# Side-chain edits in a nanobody against a Thalassotalea S4 domain protein

The surface covered by this nanobody combines one face of a helix with neighbouring strands and a short loop, and it mixes acidic, aliphatic and aromatic side chains. It belongs to an RNA-binding S4 domain-containing protein from Thalassotalea. All structures and binding outcomes here are computed, with no laboratory measurement behind them.

Target sequence: MTIEIEVSSQPIELYKLLKIANLVSGGGEAKIVITEGYVYLNGEPEFQKRKKIFHQDIVQFNGEEIQLICFQAPSSPQKKKKLIGEHSTSKPSNSMQIKGGRKKISL

Starting nanobody sequence: DVQLVESGGGLVQAGGSLGLSCAASGTIASLNSMGWYRQAPGKQREMVATSFSPGITDYADSAKGRFTISRDNAKNTVYLQMNSLKPEDTAVYYCNYREFHPVRPGGDYWGQGTQVTVSS

Co-folded model of the target and the binder:
Amino acid sequence: MTIEIEVSSQPIELYKLLKIANLVSGGGEAKIVITEGYVYLNGEPEFQKRKKIFHQDIVQFNGEEIQLICFQAPSSPQKKKKLIGEHSTSKPSNSMQIKGGRKKISL
Amino acid sequence: DVQLVESGGGLVQAGGSLGLSCAASGTIASLNSMGWYRQAPGKQREMVATSFSPGITDYADSAKGRFTISRDNAKNTVYLQMNSLKPEDTAVYYCNYREFHPVRPGGDYWGQGTQVTVSS
């Protein structure tokens, strides 16, 4: 089940996304969980806390799956490859969807 | 399962100092965060300080320069040294333990709280 997080601009940095999603209590925790390999971006472990996250990127951490939703054009070029081209809808049809999937943030 | 035992609260005069400790026992995850939150009457619970590994700490703005968090990983014990206490620091202080796992949900555990009262 995927929790959608909508932001007003993209990209955002990975550690900020974890804070916005309330998956960590601060930047120090975010740095550690990322550098220890606990955070996955689009199915691969991501080790850079400042990794740029774009619309429809999927982040997995601590039993949660988060998809970034942003309907504004990126402020910087997107470099990542799409792993599974249509694995998530890339359409703006979710423009005002508050939540795509329900997910408990804590146990 | 994790249990938290807090100690060290009490009554102090403004300008004084107080130390809190919290020992975690049970099944301790290899990657975890321990810290202190507080809740004053009529206020929301707020973070005071957290420790996630040696050298990685976060402090609330209200605590910076006055409070110091430290951790003994061998004892799974976190300490909060509170100096230059103000009446505004009066609150129930809660120990928090959060554990992390790559795949399964991590746990979030709280102590029962210890009262800190700072008289003017």

Numbering is sequential along each chain and follows no antibody scheme. In the starting model, the nanobody's L31 and S33 (CDR1) and F52 and I56 (CDR2) face the target helix carrying G28, E29, I32 and V33. In CDR3, R98 forms a salt bridge with target E29, F100 rests against target Y38 and F61, and residues 101 to 106 follow the target loop at N62 and G63.

All edits are to the nanobody. Each variant is built from and compared with the reference, the best design up to that point.

## R104I

R104I, in CDR3, leaves predicted affinity essentially unchanged. The arginine only grazes target N62 and G63, while the isoleucine makes a backbone-to-backbone hydrogen bond with G63. That bond needs no particular side chain and brings no evident benefit, so the edit is not kept.

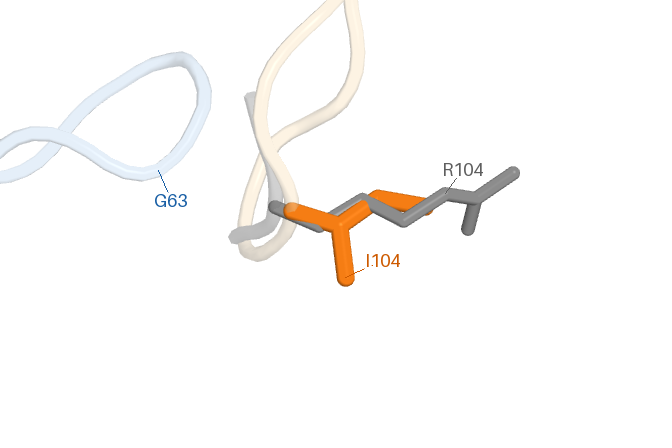
R104I near target G63, with the earlier binder laid onto the new pose; in close-ups the old side chain is gray, the new one orange and target residues blue. Dashes in these pictures mark polar contacts in a single prediction; the text goes by what most predictions agree on, which may be fewer bonds.

## S33Y and F52R

The variant with S33Y in CDR1 and F52R in CDR2 is predicted to bind more weakly. In the reference, S33 hydrogen-bonds to target E29, and F52 lies against E29 and I32. The variant cannot be placed reliably, so its contacts are unknown. Crowding at 33 or loss of the aromatic ring at 52 could be responsible. Both edits are dropped.

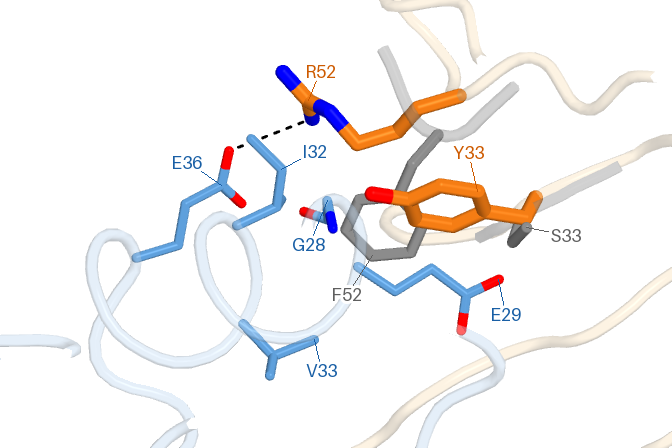
S33Y and F52R beside target G28, E29, I32, V33 and E36.

## S53R

Predicted affinity holds steady with S53R in CDR2. The serine has only marginal contact with target I32, whereas the arginine forms a salt bridge with target E36. Meanwhile, nanobody L31 loses contact with target V33. The gain and loss may offset each other, and exposed salt bridges often contribute little. The reference stands.

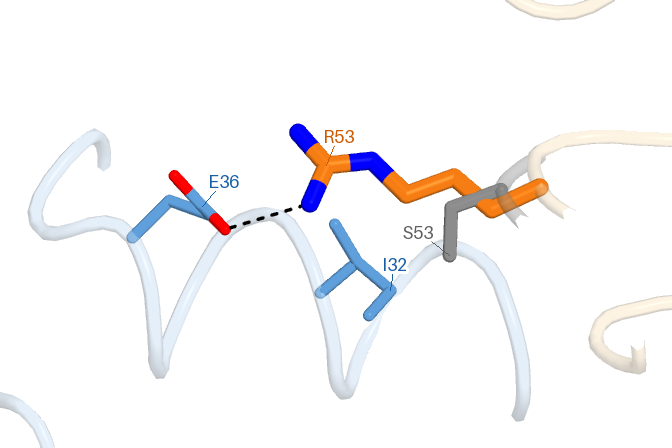
S53R with target I32 and E36.

## L31H and V103P

Combining L31H in CDR1 with V103P in CDR3 is predicted to diminish binding. In the reference, L31 makes nonpolar contact with target V33 and Y38, and V103 shares a backbone hydrogen bond with target G63. No dependable pose emerges for the variant. Histidine is more polar than leucine, and proline lacks a backbone NH, so either might disturb the interface. Neither is retained.

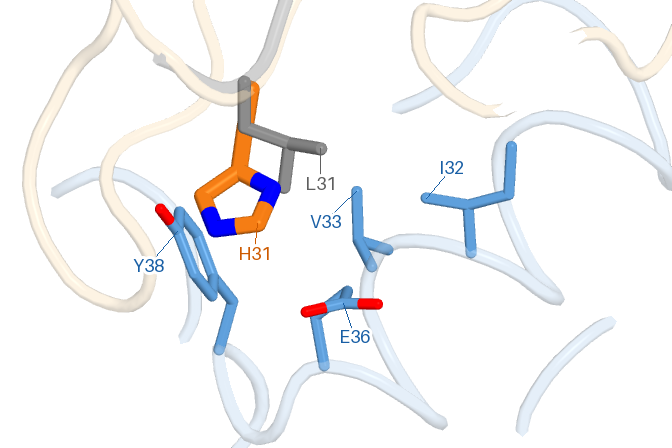
L31H near target I32, V33, E36 and Y38, with the variant laid onto the earlier design's pose.

## S53P

S53P performs about as well as the reference in silico. Like serine, proline only brushes target I32, and the hydrogen bond from nanobody S33 to target E29 disappears. Position 53 thus appears tolerant and that bond dispensable. The edit is set aside.

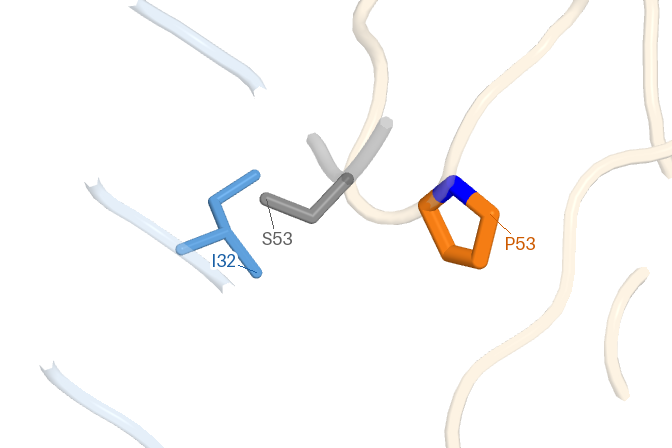
S53P next to target I32.

## L31S and S33F

Together, the CDR1 edits L31S and S33F make little difference to predicted binding. Position 31 trades nonpolar contact with target V33 and Y38 for a hydrogen bond to Y38. Position 33 trades its hydrogen bond to target E29 for ring contact with E29, I32 and V33.

Other contacts shift too: nanobody F52 moves from target E29 to E36, F100 moves from Y38 to E29, P102 reaches Y40, and I56 leaves G28. The new ring may make up for the lost leucine, and bulk at 33 is evidently tolerable in this setting. The reference is unchanged.

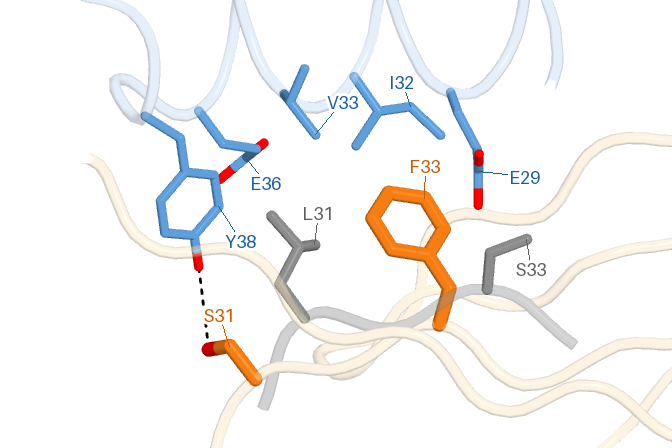
L31S and S33F with target E29, I32, V33, E36 and Y38.

## P102V and G106Y

With P102V and G106Y, both in CDR3, predicted affinity falls. The reference has P102 against target Y38 and the G106 backbone hydrogen-bonded to target N62. The variant's placement is uncertain. Replacing either proline or glycine changes the shapes a loop can adopt, which could disrupt the fit. The pair is discarded.

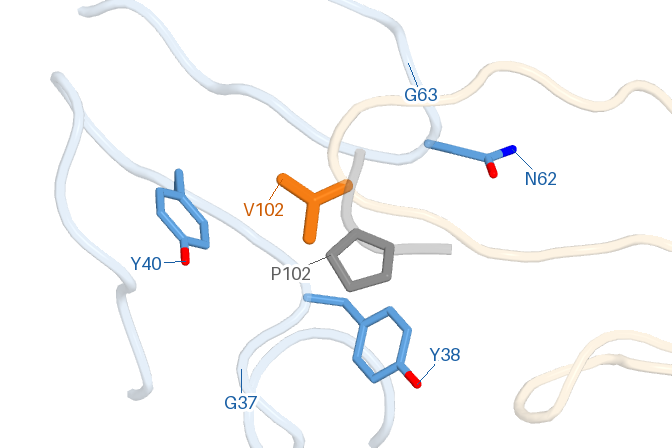
P102V near target G37, Y38, Y40, N62 and G63.

## P102G and R104A

With P102G and R104A, both in CDR3, predicted affinity rises sharply. Position 102 gives up contact with target Y38 and forms a backbone-to-backbone hydrogen bond with target N62. A104, like the arginine before it, hardly engages N62 and G63. Nanobody V103 gains contact with target Y40 and Q60, while the S33 bond to target E29, the I56 contact with I32 and an H101 backbone bond to N62 are lost.

Glycine offers flexibility and a backbone NH that proline lacks, which plausibly lets the loop settle closer and seat V103. The alanine's share cannot be separated out. This variant becomes the reference.

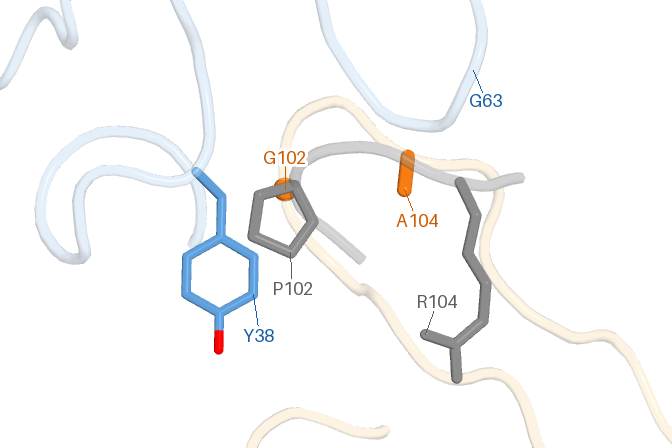
P102G and R104A with target Y38 and G63.

## L31F and F100G

L31F in CDR1 with F100G in CDR3 underperforms by a wide margin in silico. In the reference, L31 touches target Y38, and F100 sits against Y38 and F61. The variant has no trustworthy pose. Deleting the ring at 100 probably leaves a gap at this aromatic patch, though the larger residue at 31 may also interfere. Neither edit is kept.

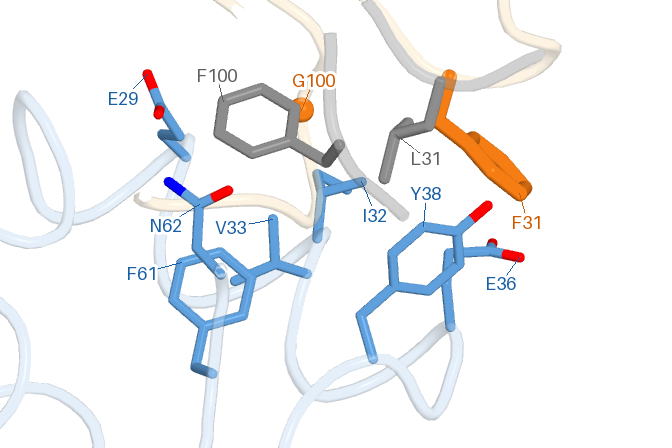
L31F and F100G near target E29, I32, V33, E36, Y38, F61 and N62, with the variant laid onto the earlier design's pose.

## H101L and G106Y

The CDR3 pair H101L and G106Y is predicted to bind far more weakly. In the reference, H101 only skims target Y38, and the G106 backbone bonds to target N62. The variant's position on the target is unresolved. Both variants containing G106Y fare poorly, which suggests that tyrosine is unsuitable there, although it is never tested alone. The reference stays.

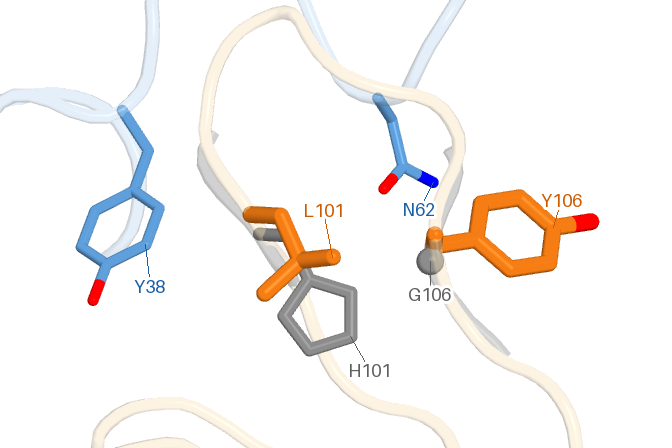
H101L and G106Y with target Y38 and N62.

## F52Y

F52Y, in CDR2, is predicted to boost binding. The phenylalanine contacts target E29, I32 and V33, whereas the tyrosine lies against G28, E29 and I32 and hydrogen-bonds to target S25. Nanobody L31 also gains contact with target E36, I56 with I32, and F100 with V33. Tyrosine seems suited to this spot because it keeps a ring on the helix while offering a hydroxyl to nearby polar groups. The edit is carried forward.

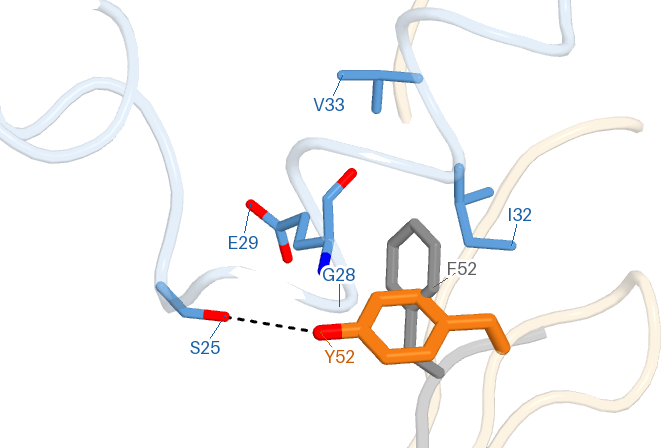
F52Y with target S25, G28, E29, I32 and V33.

## F100T and H101D

Predicted affinity falls steeply with the CDR3 edits F100T and H101D. F100 now spans target E29, V33, Y38 and F61 in the reference, while H101 remains at the fringe of Y38. No reliable complex is obtained for the variant. Threonine is probably too small to replace the ring, and aspartate adds negative charge near an acidic surface. Their effects cannot be separated, and both are dropped.

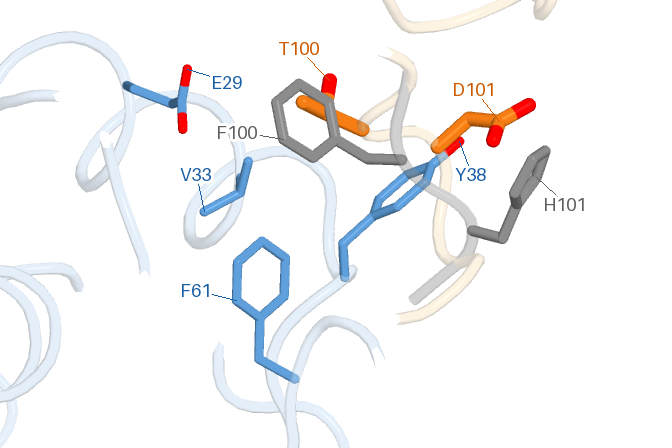
F100T and H101D near target E29, V33, Y38 and F61, with the variant laid onto the earlier design's pose.

## I56E and D58E

The variant carrying I56E and D58E in CDR2 is predicted to bind more tightly. E56 rests against target I32 as the isoleucine did, and E58, like the aspartate, only grazes target G28 and E29. Nanobody P54 gains contact with target E36. These small changes do not readily explain the result, especially as negative charge is added near an acidic helix. Both edits enter the reference.

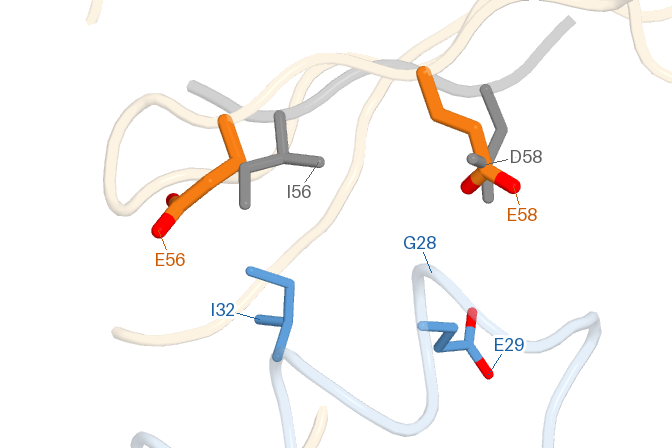
I56E and D58E with target G28, E29 and I32.

## L31M and P54V

L31M in CDR1 with P54V in CDR2 is predicted to diminish binding greatly. In the reference, L31 contacts target V33, E36 and Y38, and P54 contacts E36. The variant cannot be positioned with confidence. Both replacements remain nonpolar, so altered shape may be the cause, but which edit matters is unclear. Neither is adopted.

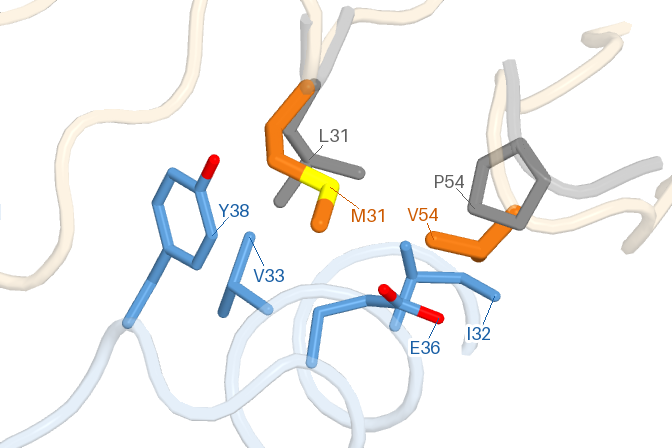
L31M and P54V near target I32, V33, E36 and Y38, with the variant laid onto the earlier design's pose.

## P54T

P54T leaves predicted affinity about level. Threonine preserves this CDR2 position's contact with target E36, so proline appears not to be essential. Because threonine resembles valine in shape, the result casts some suspicion on L31M in the preceding variant, without proving it responsible. The reference keeps P54.

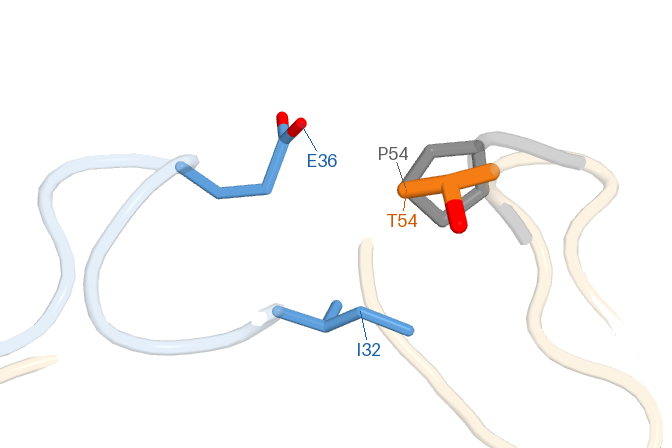
P54T with target I32 and E36.

## G102K

G102K, in CDR3, is predicted to bind much more weakly. The lysine leans on target Y38, and the glycine's backbone bond with target N62 is lost. Nanobody V103 leaves target Y40 and Q60, and P54 leaves E36, while the S33 bond to E29 and the H101 backbone bond to N62 return.

This largely restores the contacts seen with proline at 102. Since only one residue changes, it supports the inference that a side chain here keeps CDR3 from its more favorable arrangement. G102 is retained.

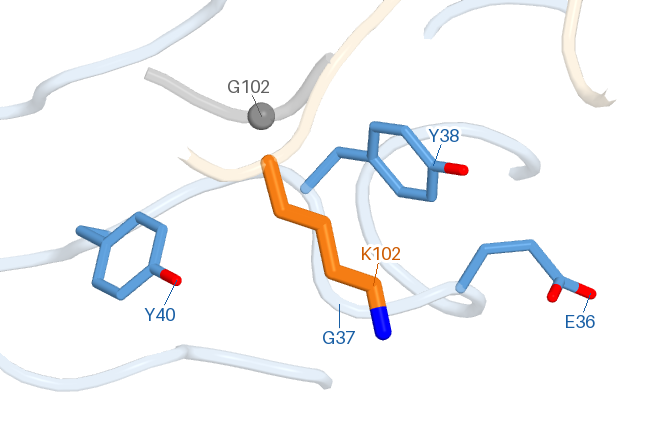
G102K with target E36, G37, Y38 and Y40.

## The resulting design

The best design overall carries F52Y, I56E, D58E, P102G and R104A. It far outperforms the starting nanobody in silico, and its interface is modelled with confidence.

Final nanobody sequence: DVQLVESGGGLVQAGGSLGLSCAASGTIASLNSMGWYRQAPGKQREMVATSYSPGETEYADSAKGRFTISRDNAKNTVYLQMNSLKPEDTAVYYCNYREFHGVAPGGDYWGQGTQVTVSS

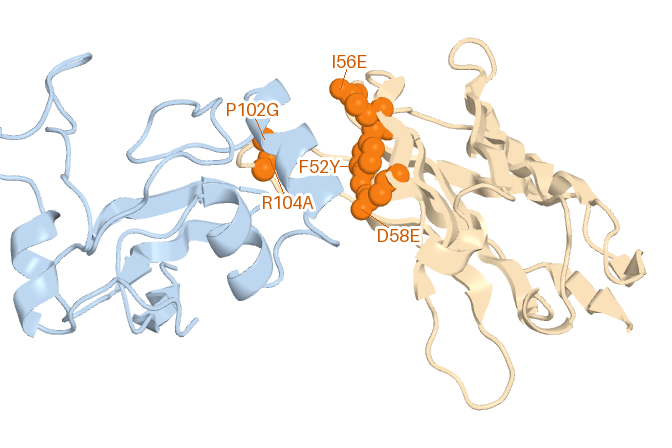
The final complex, with the target pale blue, the nanobody pale orange and side chains that differ from the start as orange spheres.

## What the predictions favor

Along the target's N62 and G63 loop, the predictions favor close backbone pairing. Nanobody G102 and G106 hydrogen-bond to N62, and V103 bonds to G63, with P105 resting alongside. The nonpolar V103 side chain covers target Y40 and Q60. Glycine is the preferred residue at 102, while 104 needs no long or charged side chain.

On the helix and adjoining aromatic patch, the favored design places nanobody F100 across target E29, V33, Y38 and F61, and L31 against V33, E36 and Y38. R98 provides the positive partner for target E29. At 52, tyrosine is preferred to phenylalanine: its ring covers target E29 and I32, and in the final model it hydrogen-bonds to the E29 backbone rather than S25. Glutamates at 56 and 58 are favored as a pair, for unclear reasons, while 53 and 54 allow some variation.

The clearest edit to avoid is lysine at 102. Evidence from paired edits also argues against small residues at 100, tyrosine at 106, and histidine, phenylalanine or methionine at 31. An extra polar contact, such as a salt bridge to target E36, does not by itself ensure tighter predicted binding.